# Recognition of a bacterial cold-shock protein by a nanobody

The target is a bacterial cold-shock protein, one of a family that binds single-stranded nucleic acids. Its site is an exposed aromatic patch on a β-sheet, ringed by charged side chains.

Target sequence: MITGTVKFFNADKGYGFITPESGGGDAFVHISAVERAGMSTLNKDQRVSYEMETDRRGKTSAVNLQAA

Starting nanobody: QVQLVESGGGLVQPGGSLRLSCVASGFKDSTSIYEEMGWFRQAPGKEREGLSRIYVGPDDYTSYSDSVKGRFTISRDNAKNTVYLQMNSLKPEDTAVYYCARMLASSSEESYYEYWGQGTQVTVSS

Modelled complex:
Amino acid sequence: MITGTVKFFNADKGYGFITPESGGGDAFVHISAVERAGMSTLNKDQRVSYEMETDRRGKTSAVNLQAA
Amino acid sequence: QVQLVESGGGLVQPGGSLRLSCVASGFKDSTSIYEEMGWFRQAPGKEREGLSRIYVGPDDYTSYSDSVKGRFTISRDNAKNTVYLQMNSLKPEDTAVYYCARMLASSSEESYYEYWGQGTQVTVSS
Repeated sequence: MITGTVKFFNADKGYGFITPESGGGDAFVHISAVERAGMSTLNKDQRVSYEMETDRRGKTSAVNLQAA
Repeated sequence: QVQLVESGGGLVQPGGSLRLSCVASGFKDSTSIYEEMGWFRQAPGKEREGLSRIYVGPDDYTSYSDSVKGRFTISRDNAKNTVYLQMNSLKPEDTAVYYCARMLASSSEESYYEYWGQGTQVTVSS
């Protein structure tokens, strides 16, 4: 599990980014992962735990979101 | 040249069905992290309304607006770069110009961009 802070999330557009506490590049998050976690949205500066998963295109995104 | 071309619109009676197609061409498979296709519509004098979206990620994701859920089905043929909207149980309220859109983003809110087709007219009338 990685811990990060939501940089932004736009529920109408269905995506956002999370800044990892450890540094490095921001993690992309899609609304599908937010809904799978039982949430309706994410808020700027919200602290979350997550994992990174690679999709069929070879791109990585945050999954398995939890409140941190 | 980036293009989205809708087809399959027309005149149909209430209760009828139509299948819209959207062919995407000229897009570079590049640095985009977020990529989603969607269907929207706009009736005269009304705001453009989002109907359905399809996203390919770790799992496939589809969503529908309440106004079309259960009646419309979005699907995608990646080999043909084509997205479909199957519209069943059509009502006069569904009369509008229907637009296909492709939404892309890479790393920031400012990198978000929407590409739109020219639209196809759907008319539901007795």

With each chain numbered sequentially, the target's patch comprises Phe8, Tyr15, Phe17, Phe28 and His30. Beside it lie a short helix, from Ile31 to Arg36, and a basic stretch bearing Arg56, Arg57 and Lys59. Every mutation below is in the binder. All structures and outcomes are computed predictions, untested by experiment.

## 1. Ser30 to Asn, Ser108 to Arg

Mutating Ser30 to Asn and Ser108 to Arg makes the modelled interaction weaker than at the start. In CDR1, Ser30 makes a backbone hydrogen bond to target Lys59, while Ser108 in CDR3 grazes the aromatic patch. Arginine may be too bulky there, but the variant cannot be placed reliably.

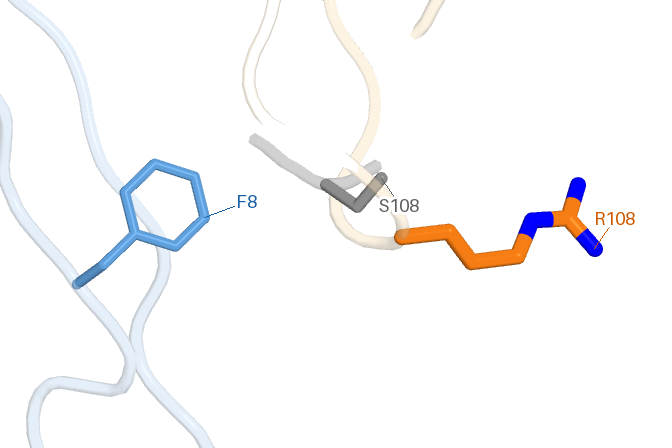
Ser108 to Arg near target Phe8, with the old side chain gray, the new one orange and the target blue. The close-ups each come from a single predicted structure, whose polar contacts are dashed; the text follows the consensus of the predictions, so the two can differ.

## 2. Ile33 to Trp, Tyr112 to Glu

With Ile33 to Trp and Tyr112 to Glu, the modelled interaction gets weaker, so the start remains the running best. Ile33 rests on target Phe17 and Phe28, and Tyr112 on target Lys13 and Tyr15. The new pose is uncertain; tryptophan may crowd the patch, and glutamate gives up a packing ring.

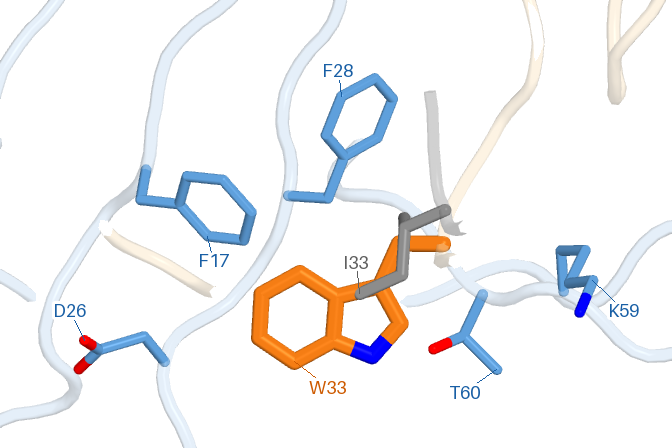
Ile33 to Trp with target Phe17, Phe28 and Lys59.

## 3. Asp29 to Glu, Ala105 to Phe

Asp29 to Glu and Ala105 to Phe strengthen the modelled interaction, and both enter the running best. Asp29 has no steady partner, whereas the longer glutamate forms a salt bridge with target Arg57. In CDR3, alanine meets only target Tyr15, while phenylalanine also reaches Phe28. Either gain could offset binder Ile33 losing its aromatic contacts.

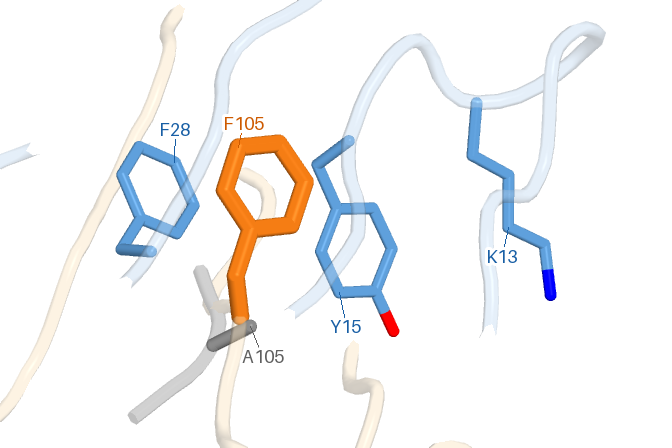
Ala105 to Phe with target Lys13, Tyr15 and Phe28.

## 4. Ile33 to Thr, Phe105 to Val

The modelled interaction gets stronger with Ile33 to Thr and Phe105 to Val, giving a new running best. Threonine keeps the backbone hydrogen bond to target Lys59 and may suit a position that has left the aromatic patch. Valine touches target Phe17 as well as Tyr15 and Phe28. Binder Glu110 gains a salt bridge to target Lys7, though it nears the like-charged Asp26. Neither mutation can be credited alone.

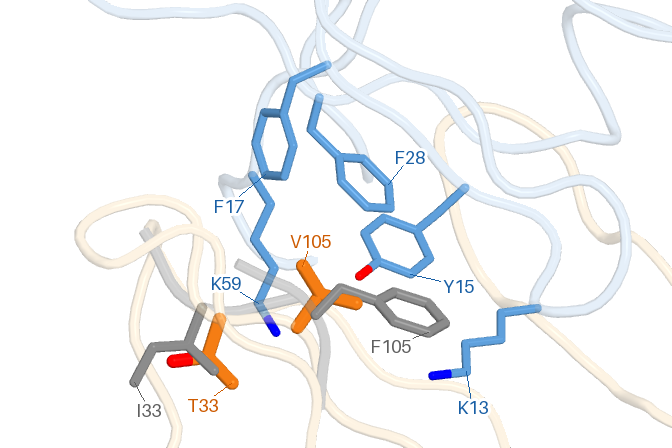
Phe105 to Val and Ile33 to Thr with target Tyr15, Phe17, Phe28 and Lys59.

## 5. Val105 to Ile, Tyr112 to Asp

Val105 to Ile with Tyr112 to Asp makes the modelled interaction much weaker. Isoleucine keeps valine's aromatic partners, but aspartate loses the tyrosine's packing against target Lys13 and Tyr15, making it the likelier cause. The binder also shifts, breaking hydrogen bonds to target His30 and Glu35.

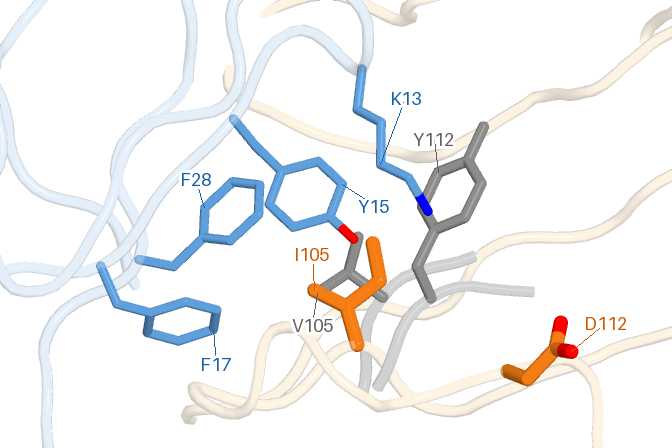
Val105 to Ile and Tyr112 to Asp with target Lys13, Tyr15, Phe17 and Phe28.

## 6. Glu36 to Gln, Tyr61 to Asn

Changing Glu36 to Gln and Tyr61 to Asn greatly weakens the modelled interaction. Glu36 hydrogen-bonds to target His30. Tyr61, in CDR2, lies against target His30, Ile31 and Ser32 and hydrogen-bonds to target Glu35. Asparagine is probably too short to do both, although no dependable pose emerges.

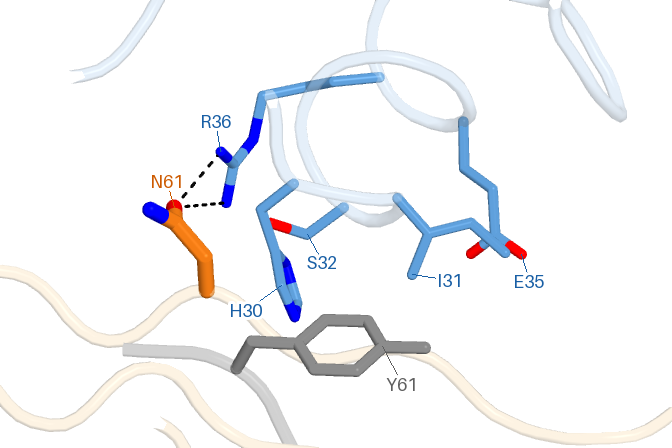
Tyr61 to Asn with target His30, Ile31, Ser32 and Glu35.

## 7. Thr31 to Ser, Tyr55 to Pro

After Thr31 to Ser and Tyr55 to Pro, the modelled interaction is far weaker. Thr31 only brushes target Gly58 and Lys59, while Tyr55 leans on target His30. Proline removes the aromatic ring and may distort CDR2, but the resulting contacts are unresolved.

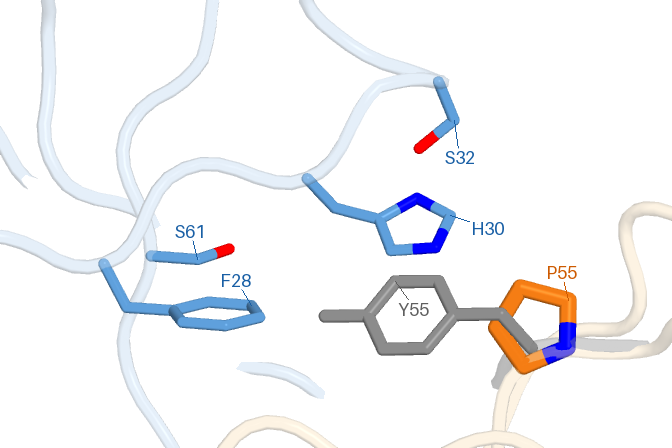
Tyr55 to Pro, laid onto the earlier design's pose, with target Phe28 and His30.

## 8. Thr31 to Pro, Val56 to Ser

Thr31 to Pro and Val56 to Ser weaken the modelled interaction sharply. Both original residues touch lightly, Val56 at target Asp55 and Arg56. Such slight contacts do not explain the loss, and the variant has no reliable placement.

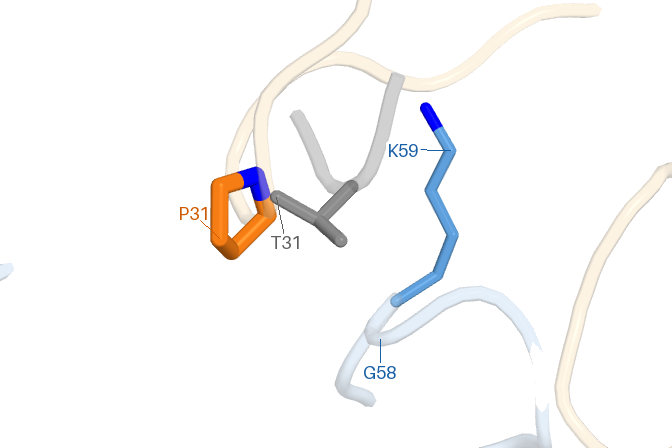
Thr31 to Pro with target Gly58 and Lys59.

## 9. Tyr34 to His, Gly57 to Tyr

The variant with Tyr34 to His and Gly57 to Tyr has a much weaker modelled interaction. Tyr34 sits against target Phe28, Lys59 and Thr60 and hydrogen-bonds to the Thr60 backbone; Gly57 skims target Asp55. The new arrangement is uncertain, but histidine may fall short while the added tyrosine lacks room.

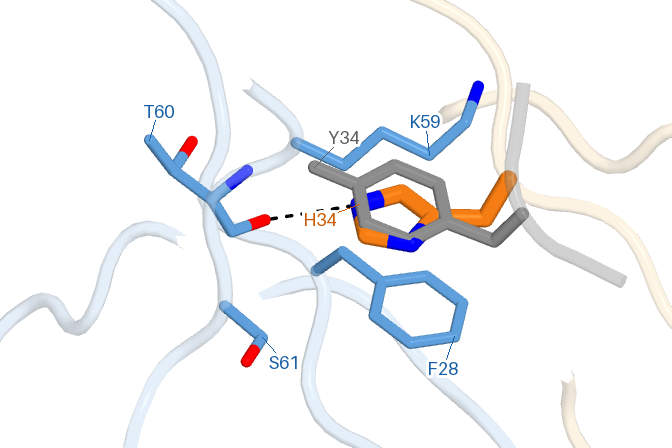
Tyr34 to His with target Phe28, Lys59 and Thr60.

## 10. Glu29 to Phe, Pro58 to Ile

Glu29 to Phe with Pro58 to Ile leaves the modelled interaction far weaker. In the running best, Glu29 pairs with target Arg57 and Lys59, and Pro58 fits against target Glu53 and Val63. Phenylalanine cannot form salt bridges, and isoleucine may loosen the CDR2 turn. No trustworthy pose is available to check this.

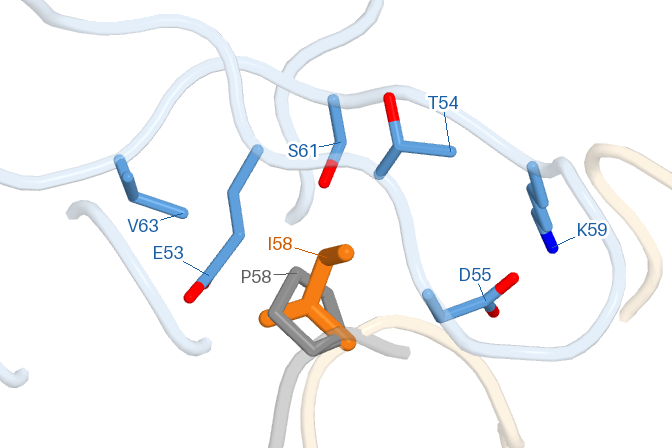
Pro58 to Ile with target Glu53, Asp55 and Val63.

## 11. Tyr34 to Leu, Glu110 to Val

The modelled interaction gets much weaker with Tyr34 to Leu and Glu110 to Val. Although the binder's position is unclear, leucine lacks tyrosine's hydroxyl for bonding to the target's Thr60 backbone, and valine cannot keep the salt bridge to target Lys7.

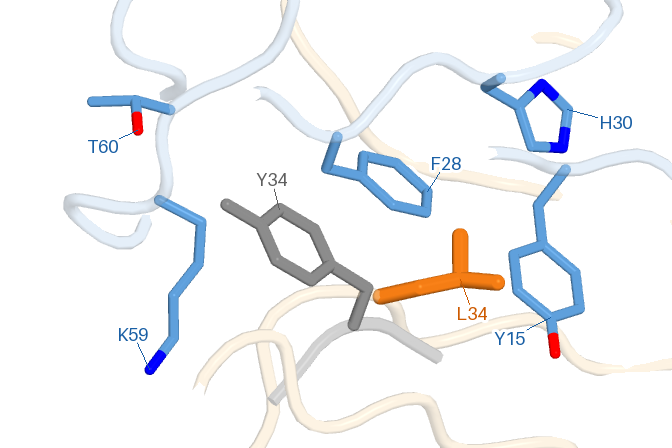
Tyr34 to Leu with target Phe28, Lys59 and Thr60.

## 12. Glu35 to Asp, Ser107 to Asp

Mutating binder Glu35 to Asp and Ser107 to Asp greatly weakens the modelled interaction. Position 107 trades packing against target Phe17 for a salt bridge to Lys59. However, the shortened Asp35 and binder Glu29 both lose their bridges to target Arg57, suggesting that an acid's reach matters as well as its charge.

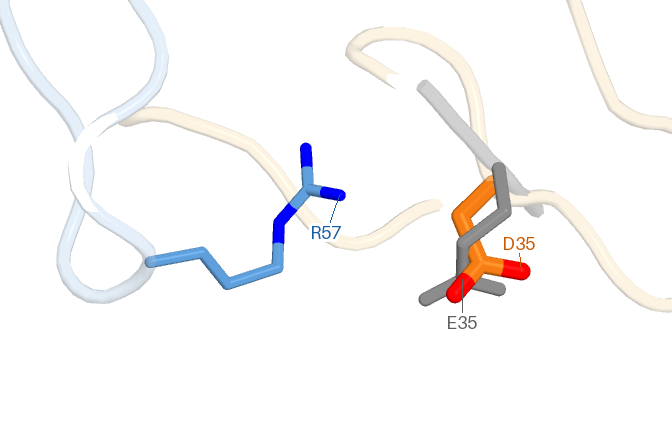
Binder Glu35 to Asp with target Arg57.

## 13. Thr33 to Ile, Val105 to Gln

Thr33 to Ile and Val105 to Gln give a far weaker modelled interaction. Threonine's backbone bond to target Lys59 is one that isoleucine also makes in variant 3. Suspicion therefore falls more on polar glutamine, which replaces valine on the aromatic patch, though the new contacts cannot be assigned.

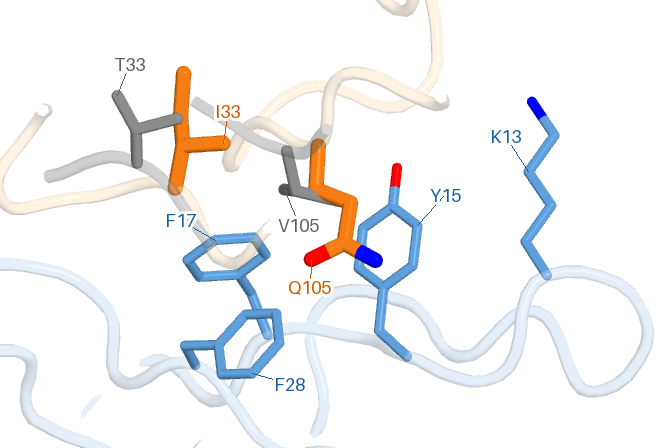
Val105 to Gln and Thr33 to Ile with target Tyr15, Phe17 and Phe28.

## 14. Tyr61 to Asn, Val105 to Trp

With Tyr61 to Asn and Val105 to Trp, the modelled interaction becomes much weaker. As in variant 6, the ring lying against the target helix is removed and no clear pose results. That repetition implicates Tyr61, but tryptophan may also overfill the space above the aromatic patch.

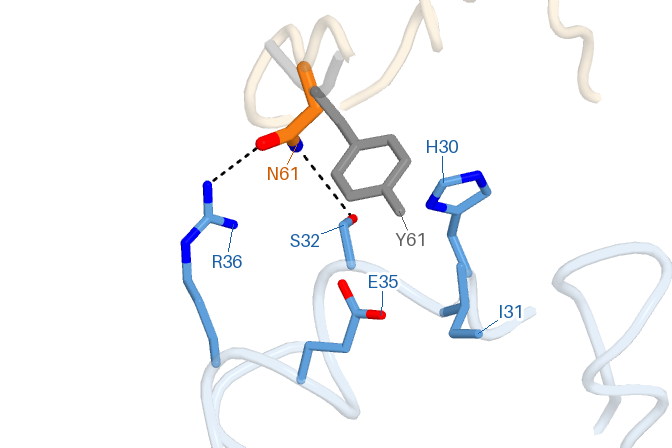
Tyr61 to Asn with target His30, Ile31, Ser32 and Glu35.

## 15. Ser30 to Arg, Asp60 to Gly

Ser30 to Arg and Asp60 to Gly sharply weaken the modelled interaction. Ser30 lies near target Lys59, and Asp60 forms a salt bridge with target Arg56. The geometry is unresolved, but adding a cation and removing an anion plausibly both work against this basic stretch.

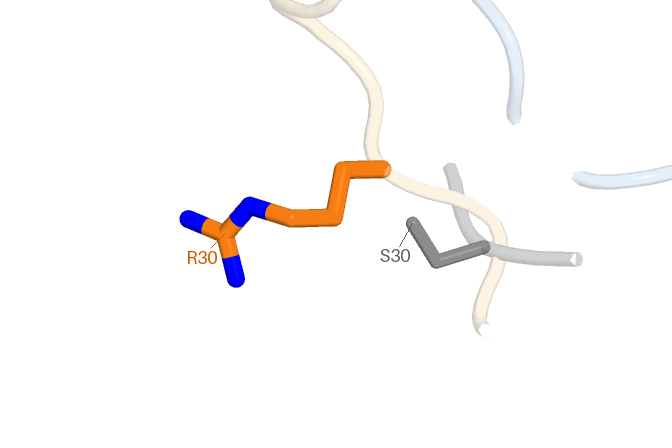
Ser30 to Arg, with no target residue close enough to be drawn.

## 16. Ser30 to Asp, Pro58 to Gly

Ser30 to Asp with Pro58 to Gly makes the modelled interaction far weaker, and variant 4 remains the running best. Asp30 turns a glancing contact with target Lys59 into a backbone hydrogen bond. Glycine, however, loses proline's packing against target Glu53 and Val63 and merely grazes Asp55. Lost packing and added flexibility probably outweigh the gain.

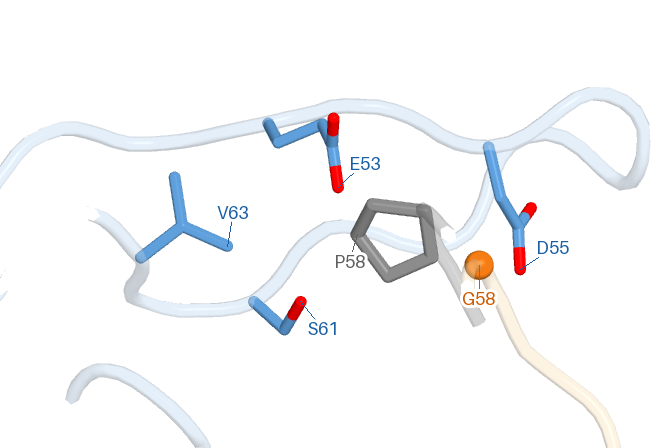
Pro58 to Gly with target Glu53, Asp55 and Val63.

## 17. Val105 to Phe, Tyr113 to Thr

Val105 to Phe and Tyr113 to Thr make the modelled interaction stronger, and both are kept. Phenylalanine covers target Tyr15 and Phe28 but gives up Phe17; position 113 has no steady contact before or after. Binder Ser107 gains a backbone hydrogen bond to target Lys7, and binder Glu109 meets target Phe8 and Asn10. Binder Glu110 loses its salt bridge but escapes target Asp26. Since variant 4 improves with the reverse exchange at 105, the accompanying mutations may matter, and phenylalanine cannot simply be ranked above valine.

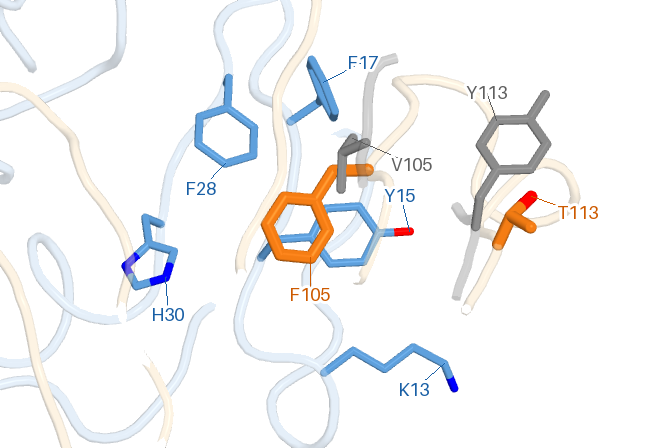
Val105 to Phe and Tyr113 to Thr with target Tyr15, Phe17 and Phe28.

## What this target wants from a binder

Variant 17 is the best overall, carrying Asp29 to Glu, Ile33 to Thr, Ala105 to Phe and Tyr113 to Thr. Its modelled interaction is far stronger than that of the start, and its interface is predicted with moderate confidence.

Final nanobody: QVQLVESGGGLVQPGGSLRLSCVASGFKESTSTYEEMGWFRQAPGKEREGLSRIYVGPDDYTSYSDSVKGRFTISRDNAKNTVYLQMNSLKPEDTAVYYCARMLFSSSEESYTEYWGQGTQVTVSS

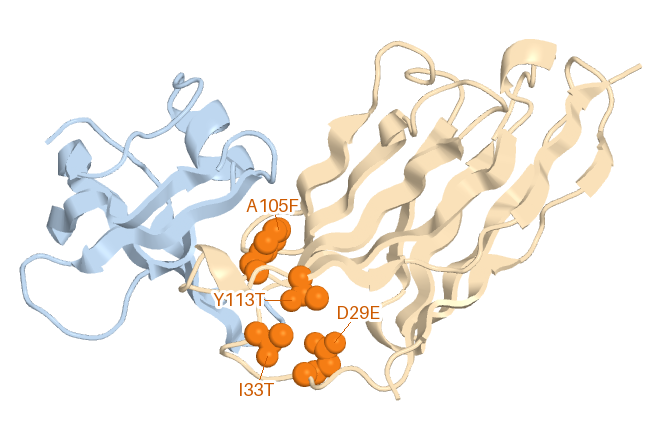
The final complex, with the target pale blue, the binder pale orange and side chains that differ from the start as orange spheres.

The predictions favor covering the target's aromatic patch with phenylalanine or valine at binder position 105, flanked by tyrosines at 34, 55 and 112. They also favor binder Tyr61 against the helix, Glu36 as a hydrogen-bond partner for target His30, and a rigid Pro58 against target Glu53 and Val63. The basic stretch is best met by binder acids, with glutamates at 29 and 35 for target Arg57 and aspartate at 60 for target Arg56.

Because the mutations come in pairs, each preference is an inference. On that footing, the predictions disfavor replacing the interface tyrosines, shortening binder Glu35, adding positive charge near the basic stretch, and introducing proline at 31 or 55 or removing it from 58.